Client: The target is an NlpC/P60 family protein from Desulfovibrio, or possibly one domain of it: MMDLDQYVGLPWKLGGRDSRGLDCFGLVRLVLAEQAGILLPDWLDDPDALARSVSDRCRAFERHRPDMDFFLPVPPFRQQVLDIAAFFRGGVMWHMGILVEYPDIILHIEDTTGSQRESLSRRPDLRAQLGGFYRARCR

The starting design is a 64-residue minibinder: MRSEAERERVKKVLRPIFRAANEALRDGDEERARRKQAQLEDRYATGDADMKRIVLEVAEEFAQ

Where does it sit?

Consultant: Its three helices gather around the target loop carrying Pro76 and Phe77, and helix 2 also reaches target Phe88, Ser121 and Arg127. All structures and binding outcomes here are computed predictions, not measurements.

Client: Does the candidate with L56M and F62Q enhance binding?

Consultant: No, predicted binding is about the same. On helix 3, Met56 keeps leucine's contact with target Tyr102 but loses Phe77, and position 62 gives up a faint touch on target Arg78. The starting design remains the baseline, our best so far.

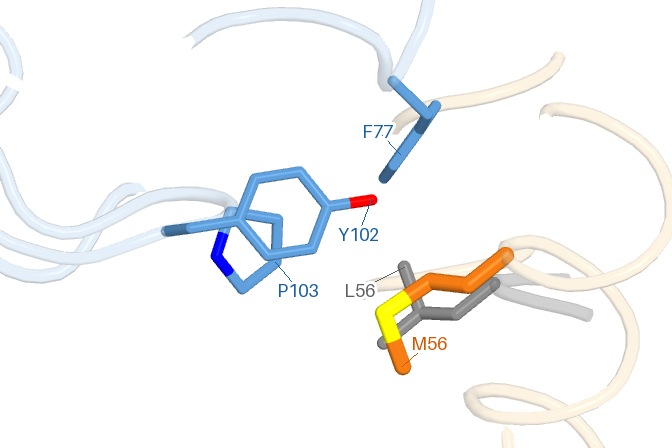
L56M near target Phe77, Tyr102 and Pro103, with the old side chain gray, the new one orange and target residues blue. The close-ups each come from a single predicted structure, whose polar contacts are dashed; only those that persist from model to model count as bonds in the text.

Client: With L25I and E41Q, is binding tightened or loosened?

Consultant: Tightened, by the look of the prediction, so both swaps join the baseline. Ile25 on helix 1 keeps target Pro73 but drops Pro75. Gln41 on helix 2 meets target Phe77, Arg127 and Leu130 as glutamate does, and a neutral side chain may suit that partly greasy patch better. Elsewhere, binder Glu60 gains a salt bridge to target Arg78.

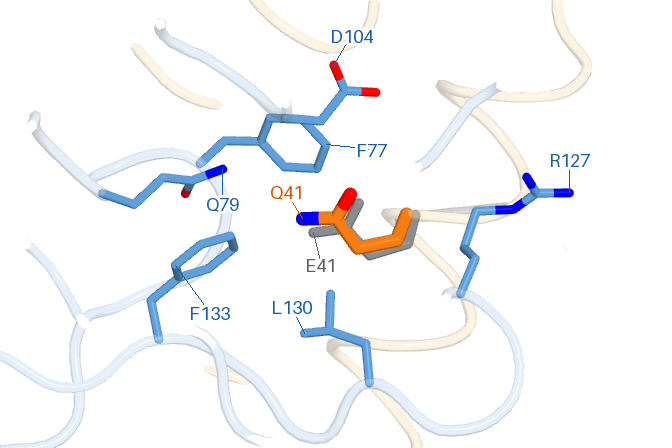
E41Q among target Phe77, Arg127 and Leu130.

Client: A45L with V55Y: keep or toss, binding-wise?

Consultant: Toss; predicted binding worsens sharply. In the baseline, Ala45 lies against target Ser121 and Arg127, and Val55 against target Phe77. The candidate cannot be placed reliably. Either larger side chain might crowd the interface, but this pair cannot tell us which.

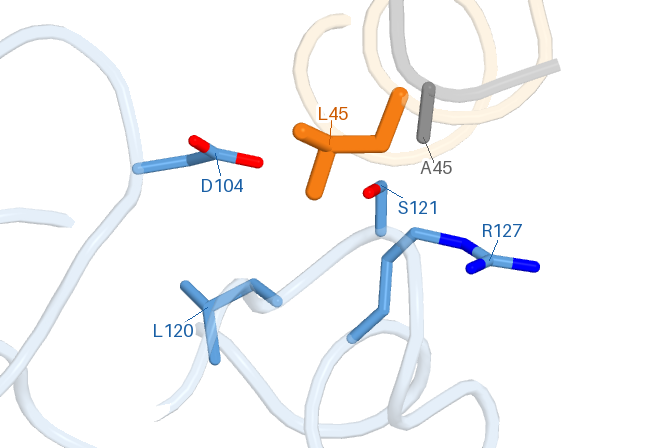
A45L beside target Asp104, Leu120, Ser121 and Arg127.

Client: Do Q41N and D42Q enhance binding?

Consultant: Yes, predicted binding improves, and both carry forward. The shorter Asn41 keeps only target Arg127, while position 42 trades its salt bridge with that arginine for a hydrogen bond. Binder Gln37 gains a hydrogen bond to the backbone of target Gly131. That may help, though the contacts don't clearly explain the gain.

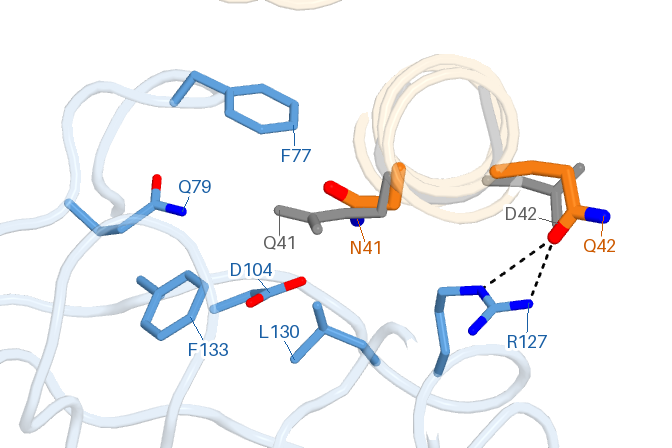
Q41N and D42Q near target Phe77, Arg127 and Leu130.

Client: Do R34Q and N41F tighten or loosen binding?

Consultant: Seemingly neither, as modelled, so the baseline stands. Gln34 rests on target Phe88 and Gly131, as arginine does. Phe41 leaves target Arg127 for Phe77, Leu130 and Phe133, yet the added hydrophobic contact brings no evident net benefit.

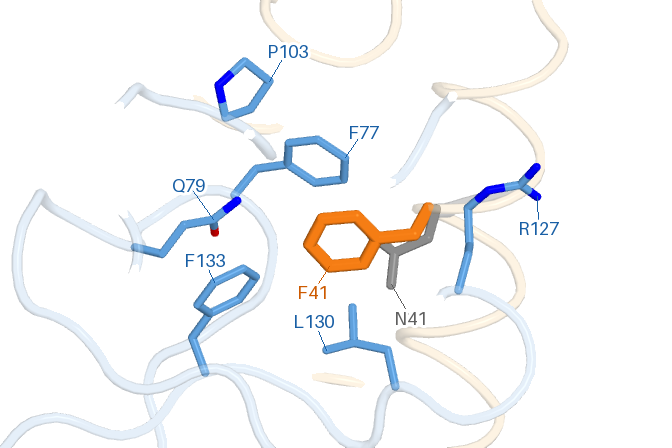
N41F among target Phe77, Arg127, Leu130 and Phe133.

Client: I25P with Y44N: keep or toss?

Consultant: Toss; computed binding is far worse, with no dependable placement. Baseline Ile25 touches target Pro73, and Tyr44 lies against target Phe77 and Pro103. Proline may disturb helix 1, and asparagine cannot replace an aromatic ring's surface, so either could be responsible.

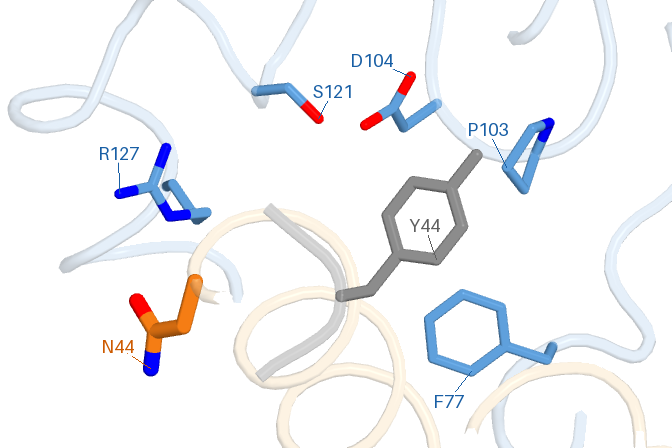
Y44N laid onto the baseline's pose, near target Phe77 and Pro103.

Client: Does the candidate with R26E and N41L bind better?

Consultant: No, predicted binding is essentially unaltered, and neither swap stays. Position 26 has no lasting target contact with either charge, and Leu41 meets target Arg127 as asparagine does. Binder Gln37 loses its hydrogen bond at no apparent cost.

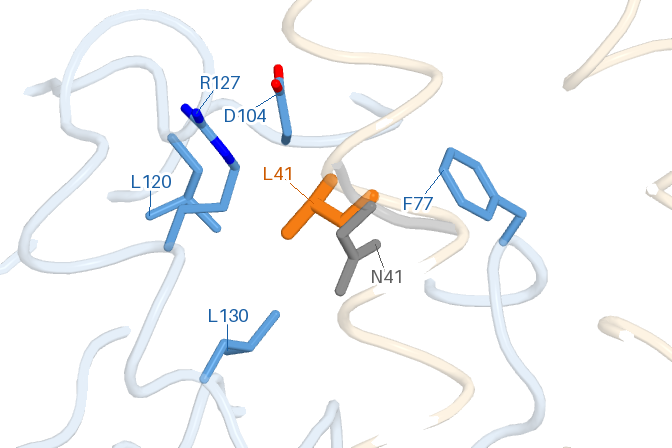
N41L near target Phe77, Arg127 and Leu130.

Client: With R34D and A45S, is binding tightened or loosened?

Consultant: Greatly loosened, the prediction says, so both are dropped. Asp34 keeps target Gly131 but loses Phe88, while Ser45 has the same partners as alanine. A short acid probably covers that aromatic ring poorly, although added polarity at 45 could also hurt.

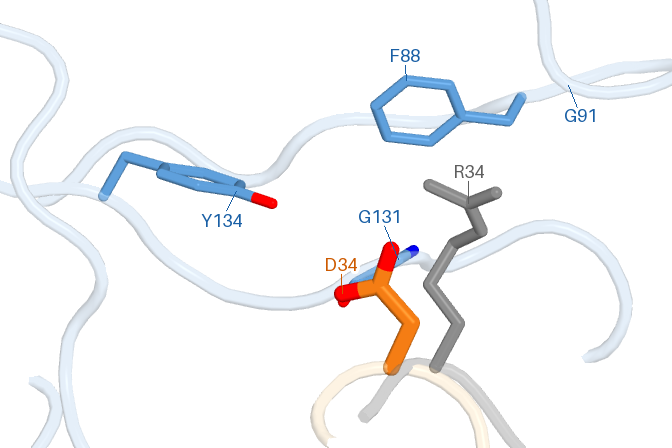
R34D beside target Phe88 and Gly131.

Client: F18E with R34N: keep or toss?

Consultant: Toss; modelled binding falls steeply, and no trustworthy pose emerges. Baseline Phe18, on helix 1, covers target Pro76 and Phe77, where burying a charge would plausibly be costly. Shortening residue 34 may also sacrifice target Phe88, so the blame cannot be assigned.

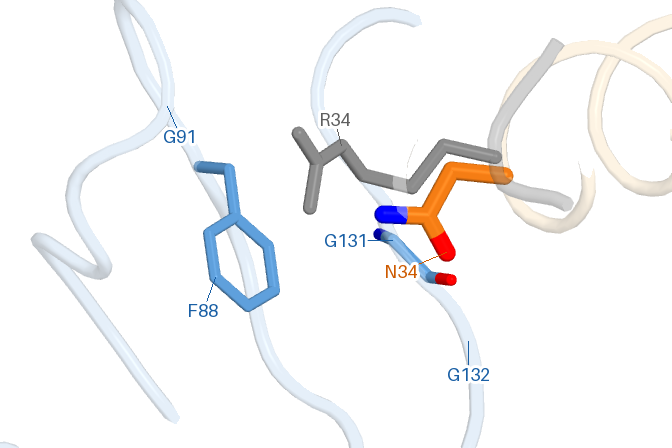
R34N laid onto the baseline's pose, near target Phe88 and Gly131.

Client: Do Q37E and L56M enhance binding?

Consultant: No, they reduce predicted binding and are left behind. Glu37 still touches target Pro76 but loses the hydrogen bond to Gly131, perhaps because a carboxylate cannot donate one. Met56 keeps target Tyr102 and exchanges Phe77 for Pro103. L56M looks harmless in the first candidate, which casts suspicion on the new charge at 37.

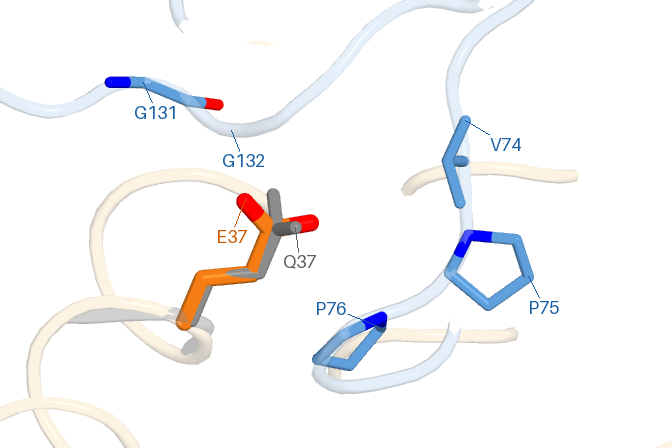
Q37E near target Pro76, Gly131 and Gly132.

Client: Is binding tighter or looser with E30H and L56P?

Consultant: Apparently neither, in the prediction, so the baseline holds. Position 30 only grazes target Arg65 either way, and Pro56 keeps target Tyr102 while losing Phe77. Proline usually strains a helix, and the contacts don't explain the tolerance here.

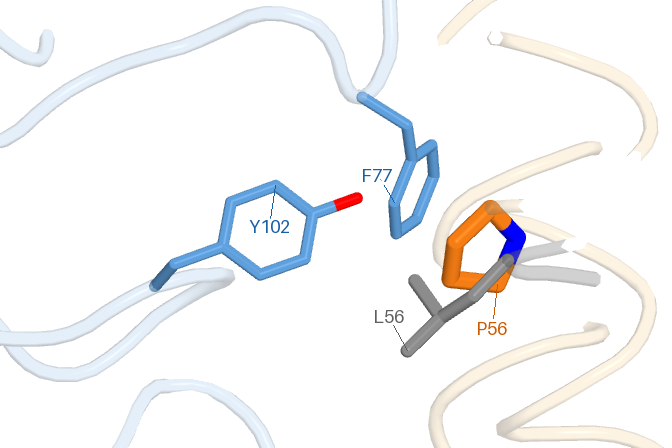
L56P beside target Phe77 and Tyr102.

Client: A45L alone: keep or toss?

Consultant: Keep; predicted binding improves, making this the baseline. Leu45 retains target Ser121 and Arg127, reaches Asp104 and Leu120, and adds a backbone hydrogen bond to Ser121. It seems to fill space that alanine leaves empty. Binder Gln37 and Gln42 lose their hydrogen bonds, while Asn41 picks up target Leu130 and Thr46 meets target Arg127. The earlier setback with V55Y now points toward the tyrosine, although the baseline differs.

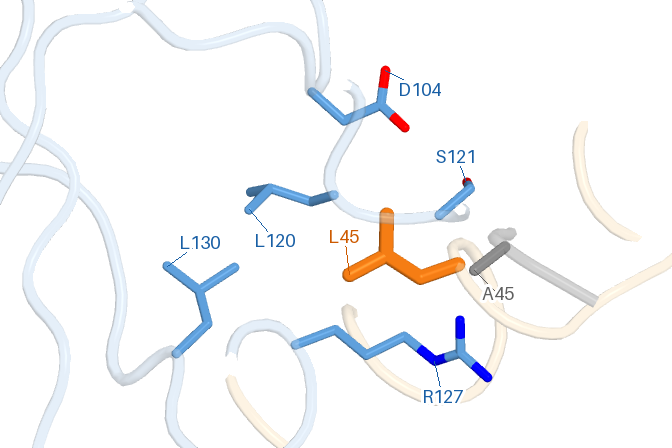
A45L among target Asp104, Leu120, Ser121 and Arg127.

Client: Does the candidate with R34Q and L45T enhance binding?

Consultant: No, computed binding is much weaker, so it is discarded. Thr45 hydrogen-bonds to target Arg127 but loses Asp104, Leu120 and the backbone bond to Ser121. Gln34 keeps only target Phe88. Since R34Q is tolerated alongside N41F, losing leucine is the likelier cause.

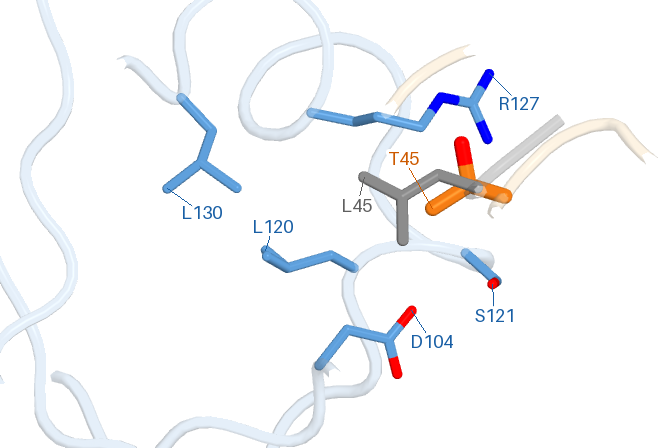
L45T near target Asp104, Leu120, Ser121 and Arg127.

Client: With A59P and E60A, is binding tightened or loosened?

Consultant: Loosened a great deal, as modelled, so neither is kept. Pro59 still touches target Phe77, but Ala60 cannot form glutamate's salt bridge to target Arg78. The missing charge pair, a distorted helix 3, or both could account for it.

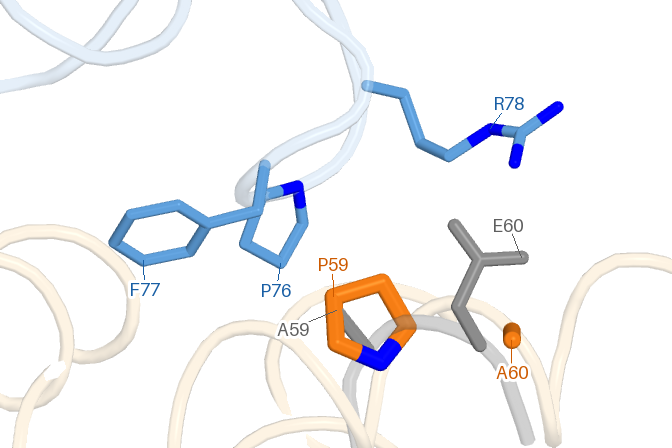
A59P and E60A beside target Pro76, Phe77 and Arg78.

Client: Q37T: keep or toss?

Consultant: Either; predicted binding hardly moves, so Gln37 stays. Glutamine sits against target Pro76, whereas threonine merely brushes Pro76, Gly131 and Gly132. Close contact here seems dispensable in this baseline.

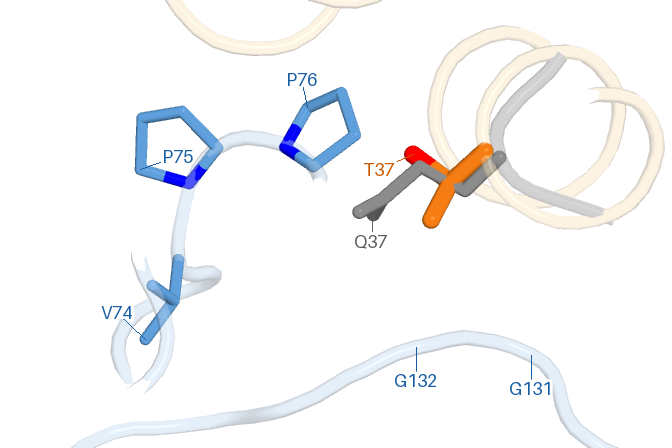
Q37T near target Pro76, Gly131 and Gly132.

Client: Do I25L and T46S enhance binding?

Consultant: No, expected binding is about the same, and the baseline is unchanged. Leu25 meets target Pro73 and Pro75, as isoleucine does in this baseline, while Ser46 weakens threonine's contact with target Arg127. The similar showing of leucine and isoleucine hints that E41Q matters more in the earlier pairing with L25I.

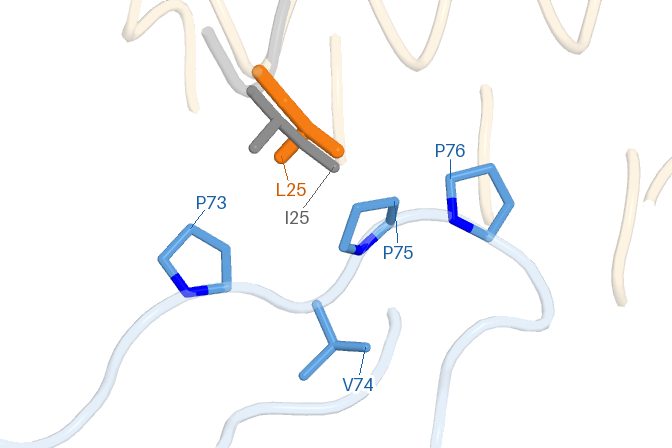
I25L beside target Pro73 and Pro75.

Client: Which design comes out best overall?

Consultant: The one carrying L25I, E41N, D42Q and A45L, which is predicted to bind far better than the start, with a confidently modelled interface: MRSEAERERVKKVLRPIFRAANEAIRDGDEERARRKQAQLNQRYLTGDADMKRIVLEVAEEFAQ

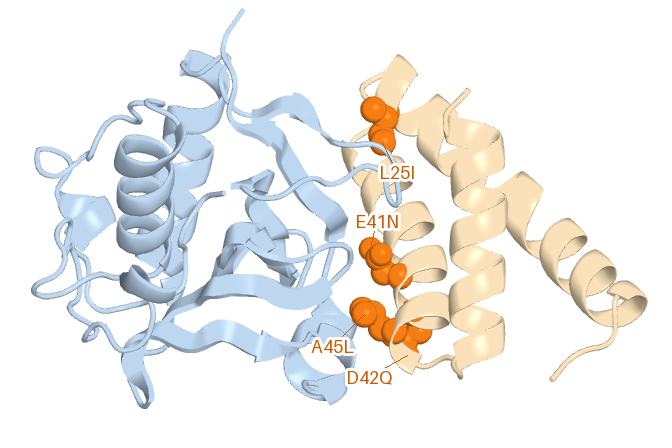
The whole final complex, with the target pale blue, the binder pale orange and side chains that differ from the start as orange spheres.

Client: So what does this target want from a binder?

Consultant: The predictions favor a hydrophobic cradle around target Pro76 and Phe77, built from the binder's aromatic Phe18 and Tyr44 and aliphatic Ala21, Leu40, Val55, Leu56 and Ala59. They favor leucine at 45, reaching toward target Leu120, the only gain traced to a single swap. At the edges, they suggest a long side chain at 34 over target Phe88, and glutamate at 60 facing target Arg78. Neutral amides suit binder positions 41 and 42, though 41 also accepts hydrophobic residues, and either leucine or isoleucine serves at 25.

They lean against short polar residues at binder positions 34, 44 and 45, acids at 18 and 37, a bulky ring at 55, and proline at 25 or 59. Those warnings all come from paired swaps, so each remains an inference.